Nanobody variants against a Pseudonocardiaceae recombinase domain

The surface covered by the nanobody consisted of a helical patch rich in leucine, the exposed edge of a neighbouring strand, and an acidic tail. It belonged to a resolvase/invertase-type recombinase catalytic domain-containing protein from Pseudonocardiaceae. Nothing was measured: all structures and effects on binding were computed predictions.

Target sequence: MSNLKPLAYGYLRLSPEIDDGTVRVIELKVKQHAEALGYEFATYFYEDGSGCFSAWNELLTEVQRADAHHVIVPSLDHLTSHPILRLSLLQRAQEAKVEVHELSDE

Starting nanobody: QVQLQESGGGLVQAGGSLRLSCAASGTLIRLHQPGWYRQAPGKEREFVATIERSGDTYYADSVKGRFTISRDNAKNTVYLQMNSLKPEDTAVYYCAVIAKVRSVRIYWGQGTQVTVSS

The two are predicted to dock like this:
């Protein structure tokens, strides 16, 4: 099948306490959400609980390299709990022409 | 599309007060995290205040105790009450919101000038 769907990536922040079953549920929801929006799902990027955002920056670099424009996160709180940082991270995505999507039905 | 309109800026004497308003309009908008930023000539834009959906507020150290952010969810409007104004508060004040229309995006207002004379 010829596939012309836009690509989407997932971003997950994993706490050290999260179990593998919960991670799989979140991964499925992220992929299903991308597909429901009409995107082809590419892959996940994982951030550990260290408070850094190296995986977020690597993800934005990869999305730009692939000429993609879509990232799925479980929620904005999942991205970060810090409101000032949240705006900064979203601004970086917006400057890279990346649309951020949540799983929540708002 | 989300559109933001700031108002309430102007010229005020040191020690005075101003109240800025930022009204958001657009189809099916939900404001996640409205906030205020400011930019003085020749300087980078800096954070002033934000209010989360929970109602929790956050302020830059330079304005804490003098400025108060609030919101009216029914009107999709956020306010910044600025008291005890100082000349160093002189800047263009921008409203910024994190909002979801189709995707999560940051929207910026056009800015409103605040000038505090000594």

Residues were numbered sequentially along each chain, without an antibody scheme. In the starting model, the binder's CDR3 laid Ile98, Val104 and Ile106 across target Leu76, Leu87 and Leu90, while CDR1 and CDR2 gathered around target Pro83 and Arg86. Each variant was made from, and compared with, the best design so far, called the baseline.

Variant 1, K100R with I106N, was predicted to weaken binding greatly. In the baseline, binder Lys100 hydrogen-bonded to the backbone of target Ser104, and binder Ile106 lay against target Leu87, Leu90 and Gln91. The variant could not be placed reliably, so its contacts were unknown. A polar asparagine probably suited the leucines poorly, though the arginine may also have contributed.

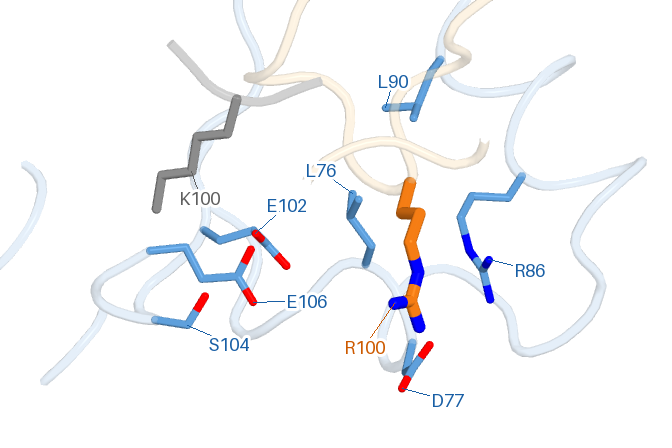
K100R is overlaid on the baseline pose near target Glu102, Ser104 and Glu106, with the old side chain gray, the new one orange and target residues blue. Each close-up shows one of several predicted models, with close polar atoms joined by dashes; a bond that most other predictions lack is treated as absent in the text.

With S103K and V104N in variant 2, the modelled interaction got much weaker. Binder Ser103 had hydrogen-bonded to target Glu99, while binder Val104 had touched target Leu76, Leu90 and Glu102 and paired backbones with target Val100. No dependable complex emerged. Burying an amide in place of valine was one plausible cost.

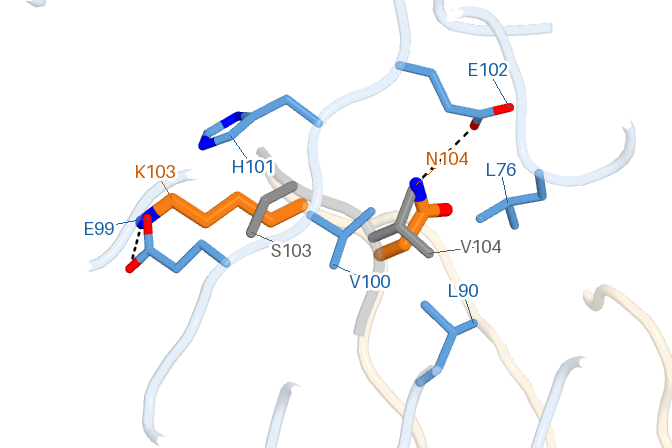
V104N and S103K are shown with target Leu76, Leu90 and Glu99 through Glu102.

Variant 3 combined I98N and I106L, and predicted binding weakened sharply. Binder Ile98 had rested on target Arg86, Leu87 and Leu90, sharing those leucines with binder Ile106. The new arrangement was uncertain, but added polarity at one position and altered branching at the other could each have disturbed this hydrophobic centre.

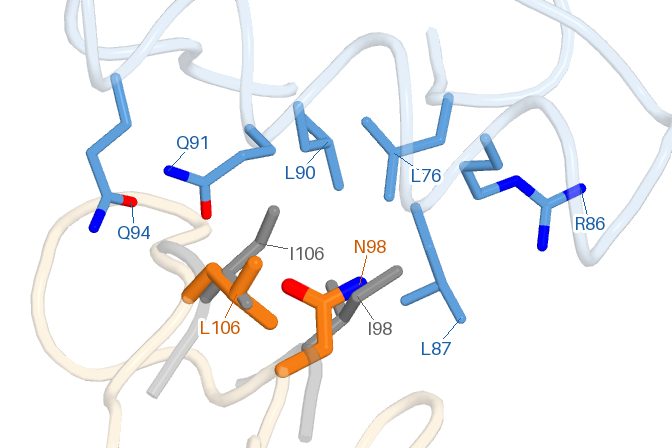
I106L and I98N appear beside target Arg86, Leu87, Leu90 and Gln91.

T50F and I106Y, in variant 4, gave a far weaker modelled interaction. Binder Thr50 had sat against target Pro83, and binder Ile106 further along the same helix. No trustworthy pose was found. Either aromatic ring may have been too large for the available space.

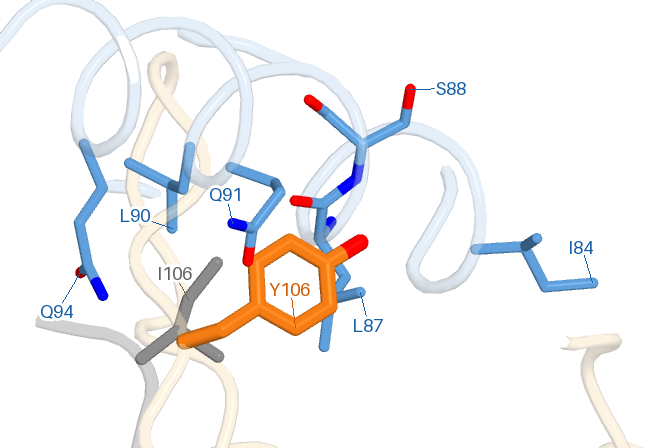
I106Y is superimposed on the baseline pose near target Leu87, Leu90, Gln91 and Gln94.

Variant 5 carried Y58H and I106T and was expected to weaken binding substantially. Binder Tyr58 had covered target Pro83, but the variant's placement was too uncertain to show what histidine did there. Threonine kept the branching of binder Ile106 while introducing a hydroxyl, perhaps a poor match for the target's leucines.

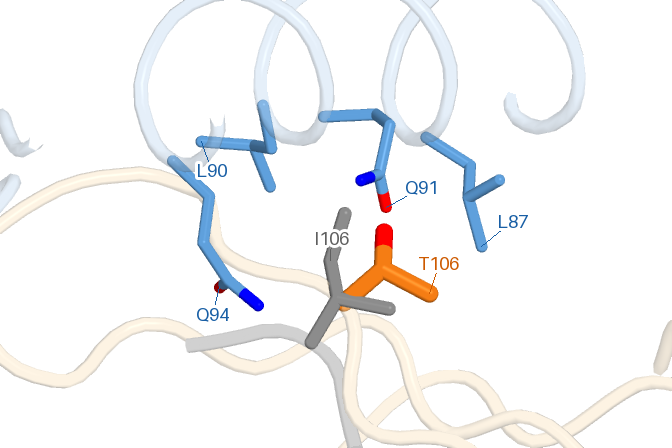
I106T is laid onto the baseline pose beside target Leu87, Leu90, Gln91 and Gln94.

For variant 6, Y58D with S103A, the prediction was much weaker binding. Aspartate removed the ring that had met target Pro83, and alanine removed the hydroxyl available to target Glu99. With no reliable pose, neither loss could be singled out. The starting design remained the baseline.

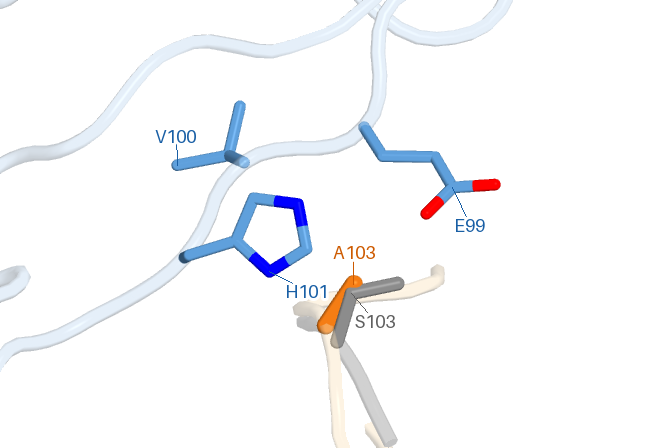
S103A is shown next to target Glu99, Val100 and His101.

Y58F and I106M made the modelled interaction weaker in variant 7. Binder Phe58 kept target Pro83 and added Ile84, whereas binder Met106 kept target Leu87, Gln91 and the backbone bond to Gln94 but lost Leu90. Nearby, binder Thr50 moved from target Pro83 to Leu87, which also gained binder Gln33 and lost binder Tyr37. Flexible methionine may have fitted the helix less well than isoleucine.

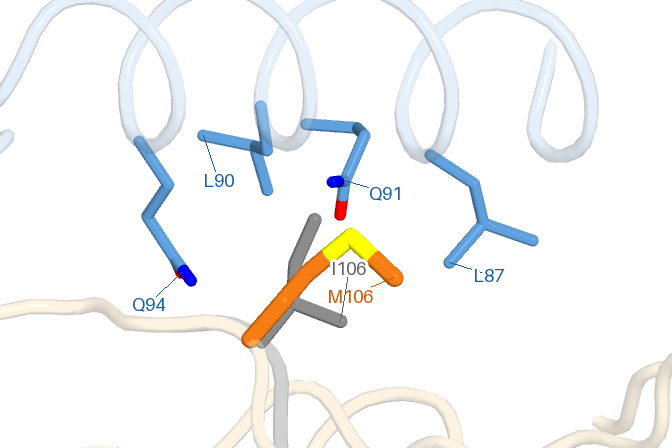
I106M appears with target Leu87, Leu90, Gln91 and Gln94.

Variant 8, V101T with I106V, was predicted to strengthen binding. Binder position 101 had no persistent target contact before or after. Binder Val106 gave up target Gln91 but retained Leu87, Leu90 and the backbone bond to Gln94. Binder Trp108 now reached target Leu87, and binder Glu52 no longer sat near the like-charged target Asp77. The smaller branched side chain may have let its neighbours settle, although its effect was not isolated. Both changes entered the baseline.

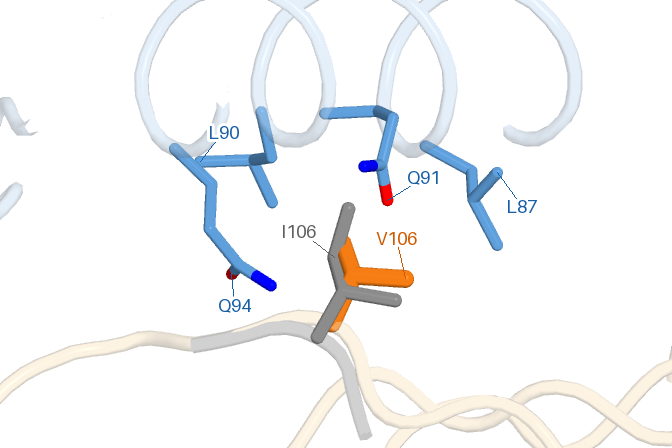
I106V appears with target Leu87, Leu90, Gln91 and Gln94.

In variant 9, R30H and S103P left the modelled interaction far weaker. Binder Arg30 had no stable target contact in the new baseline, and neither did histidine. Binder Ser103 had only grazed the target strand, while proline rested on its Glu99 and His101. Binder Arg105 lost target Gln94, but binder Lys100 gained a salt bridge to target Glu102. These contacts did not explain so large a decline; proline may have strained CDR3.

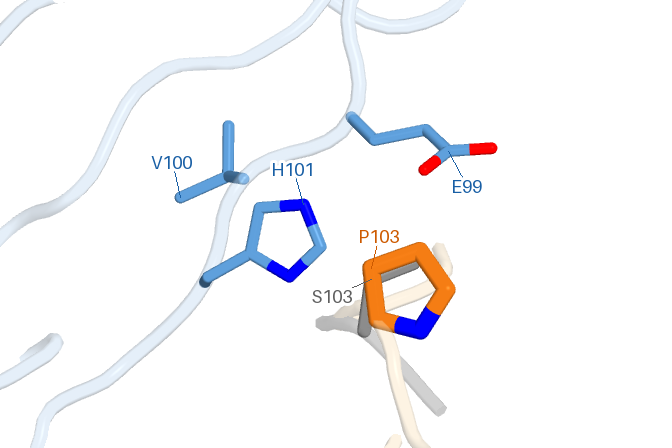
S103P is shown against target Glu99, Val100 and His101.

Variant 10 paired V104L with R105Y, and computed binding weakened. Binder Leu104 kept target Leu90 and the backbone bond to Val100 but exchanged target Leu76 for Glu102. Binder Tyr105 touched target Gln94, as arginine had. The longer leucine possibly fitted less well between helix and strand.

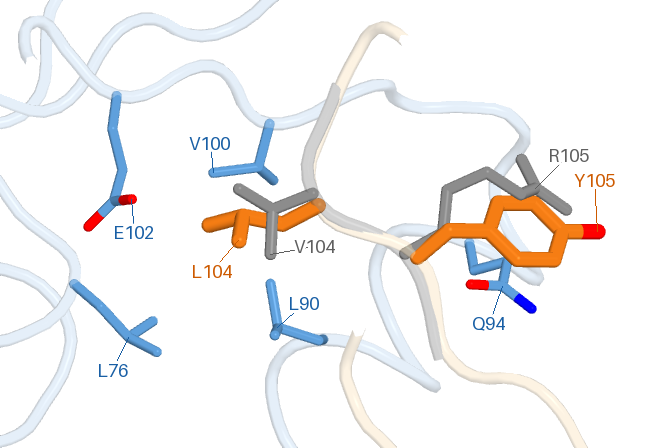
V104L and R105Y are drawn with target Leu76, Leu90, Gln94, Val100 and Glu102.

I29L and V106L, in variant 11, were predicted to weaken binding. Binder position 29 made no lasting target contact in either form. At binder position 106, leucine kept the backbone bond to target Gln94 but left target Leu87 and Leu90 for Gln91. Binder Val104 also lost target Leu90, and binder Trp108 lost target Leu87, suggesting a general loosening over the hydrophobic patch.

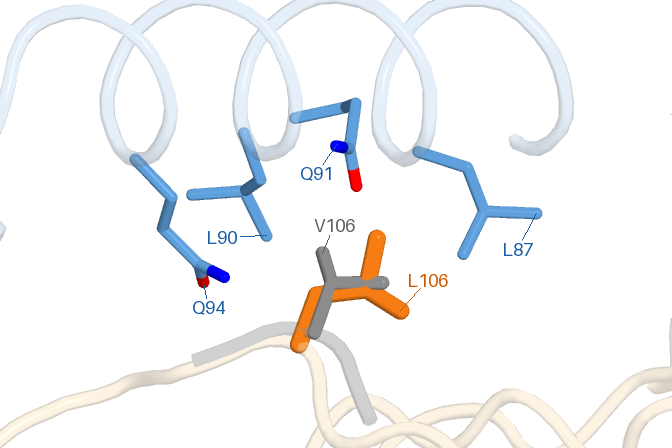
V106L is shown beside target Leu87, Leu90, Gln91 and Gln94.

Variant 12 introduced R53H and R102Y, and the modelled interaction became much weaker. Binder Arg53 had touched target Glu106, whereas histidine found no steady partner. Binder Arg102 had formed a salt bridge with target Glu99 and a hydrogen bond with target Tyr39; tyrosine touched and hydrogen-bonded to Glu99 alone. Binder Gln33 also stopped packing against target Pro83. Removing positive charges beside an acidic surface may have contributed.

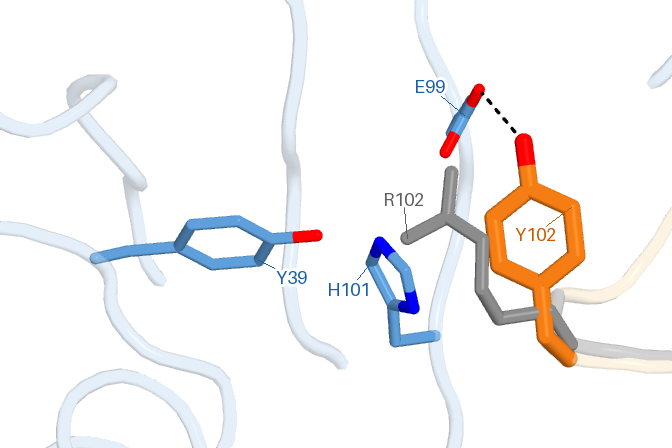
R102Y is drawn with target Tyr39, Glu99 and His101.

With Y58F and V106L, variant 13 was expected to bind more weakly. Binder Phe58 met target Pro83 just as tyrosine had. Binder Leu106 kept target Leu87 but traded Leu90 for Gln91, and binder Val104 and Trp108 lost the same contacts as in variant 11. The repeated pattern pointed to Leu106 as the likely cause.

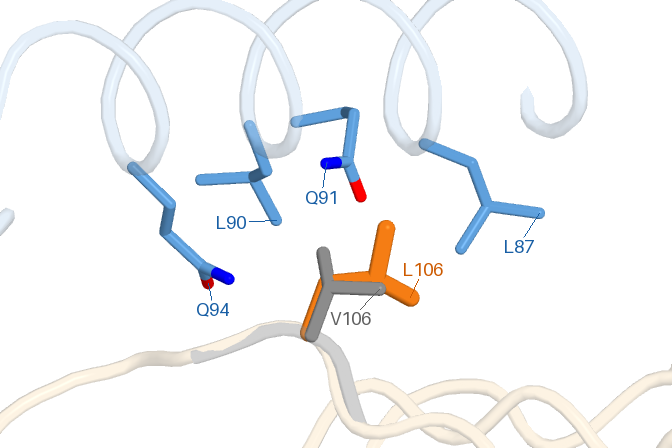
V106L appears among target Leu87, Leu90, Gln91 and Gln94.

K100F and S103T weakened predicted binding in variant 14. Binder Lys100 had only brushed target Glu102 and Asp105, and phenylalanine settled against Asp105. Binder Thr103 met target Glu99 and His101 more fully than serine had. The added contact brought no net benefit, perhaps because a nonpolar ring suited the acidic tail less well than lysine.

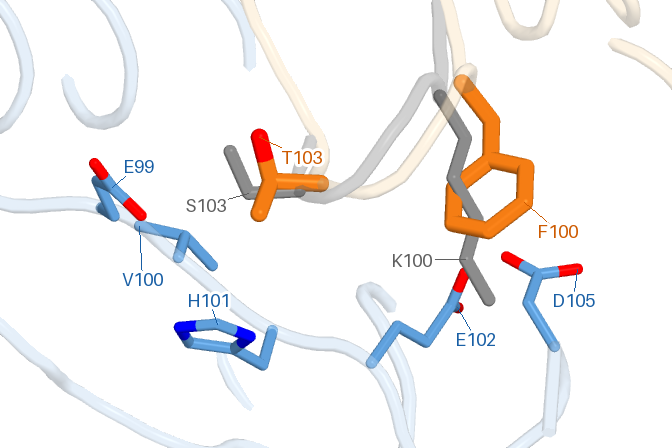
S103T and K100F are shown with target Glu99 through Glu102 and Asp105.

Variant 15, K100S with R105L, produced a much weaker modelled interaction. Binder Lys100 had been near the target's acidic tail, and binder Arg105 had leaned on target Gln94. No convincing pose remained. Reduced positive charge was a possible reason, but the light baseline contacts did not account for the size of the effect.

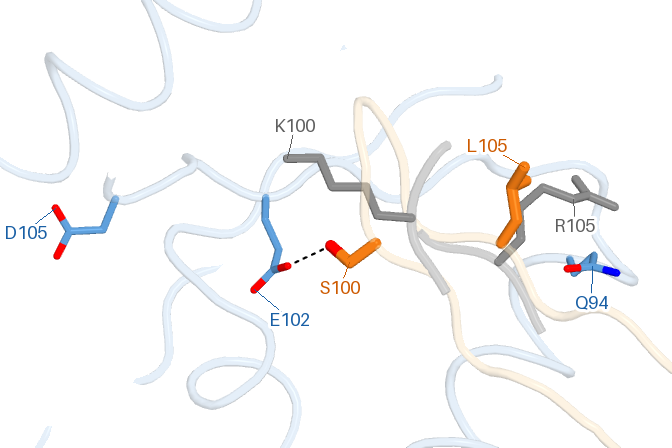
K100S and R105L appear with target Gln94, Glu102 and Asp105.

With P34G and R53H in variant 16, the modelled interaction got stronger. Neither residue at binder position 34 held a steady target contact, and binder His53 gave up arginine's contact with target Glu106 for a glancing one with Asp77. Binder Lys100 gained the salt bridge to target Glu102, also seen in several poorer variants, and binder Val106 reached target Gln91. Against that, binder Val104 lost target Leu90 and binder Glu52 again approached target Asp77. The contacts gave no clear explanation, though glycine may have let CDR1 adjust. Both changes joined the baseline.

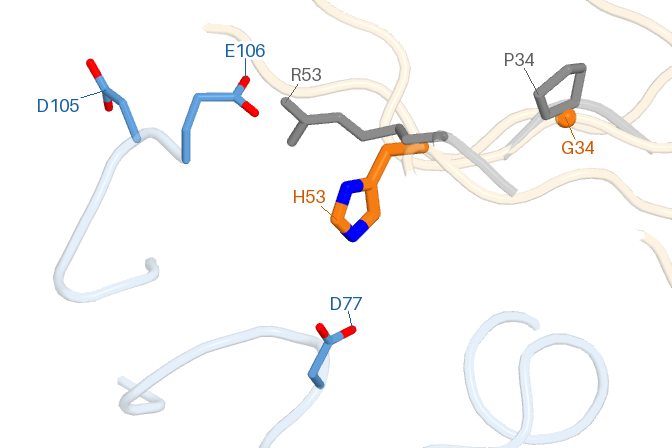
R53H and P34G are drawn with target Asp77, Asp105 and Glu106.

Variant 17, G55D with R102G, was predicted to strengthen binding. Binder position 55 had no regular target contact either way. Binder Arg102 by then only skimmed target Glu99 and His101, and glycine made no lasting contact. Elsewhere, target Glu102 gained a salt bridge from binder Arg30 and a hydrogen bond from binder His32. Binder Glu52 drew away from target Asp77, and binder Val106 lost target Gln91. Glycine may have permitted a CDR3 turn that arginine and tyrosine did not, but its share could not be separated from that of G55D. Both changes were kept.

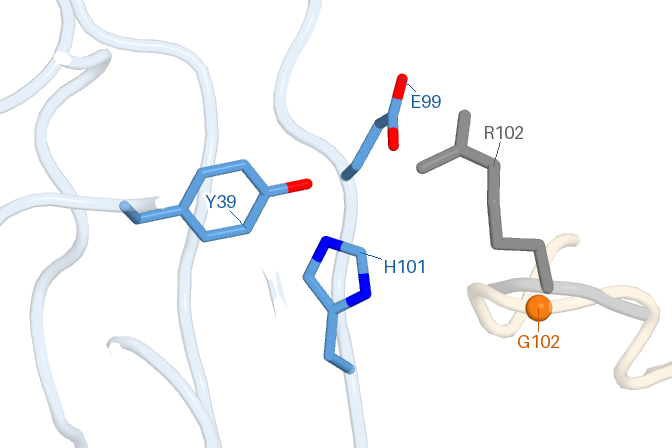
R102G is drawn with target Tyr39, Glu99 and His101.

Variant 17 was the best design overall, with predicted binding far stronger than at the start and a confidently modelled interface. It carried P34G, R53H, G55D, V101T, R102G and I106V.

Final nanobody: QVQLQESGGGLVQAGGSLRLSCAASGTLIRLHQGGWYRQAPGKEREFVATIEHSDDTYYADSVKGRFTISRDNAKNTVYLQMNSLKPEDTAVYYCAVIAKTGSVRVYWGQGTQVTVSS

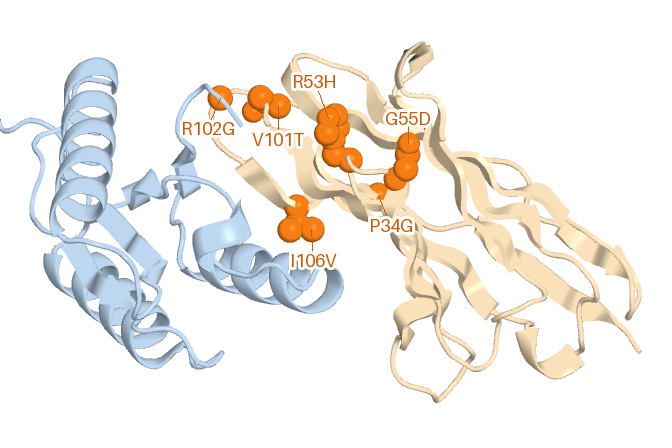
The final complex is shown with the target pale blue, the binder pale orange and the side chains that differ from the start as orange spheres.

Taken together, the predictions favored compact, nonpolar, beta-branched side chains over target Leu76, Leu87 and Leu90: binder Ile98, Val104 and Val106, with the valines' backbones bonded to target Val100 and Gln94. Around target Pro83, the best model retained binder Gln33, Thr50, Glu52 and the aromatic Tyr58, with Gln33 and Glu52 also giving target Arg86 polar and acidic partners. Binder framework aromatics Tyr37, Phe47 and Trp108 lined the same helix. At the acidic edge, the favored partners for target Glu102 were positive or hydrogen-bonding, namely binder Arg30, His32 and Lys100. Glycines at binder positions 34 and 102 accompanied gains without steady target contacts of their own.

The predictions disfavored variants with polar residues at binder positions 98, 104 or 106, leucine at 104 or 106, or methionine or tyrosine at 106. They also disfavored those that placed tyrosine at binder position 102 or replaced binder Tyr58, Lys100, Ser103 or Arg105. Because the changes always came in pairs, these preferences remained inferences, best supported at position 106.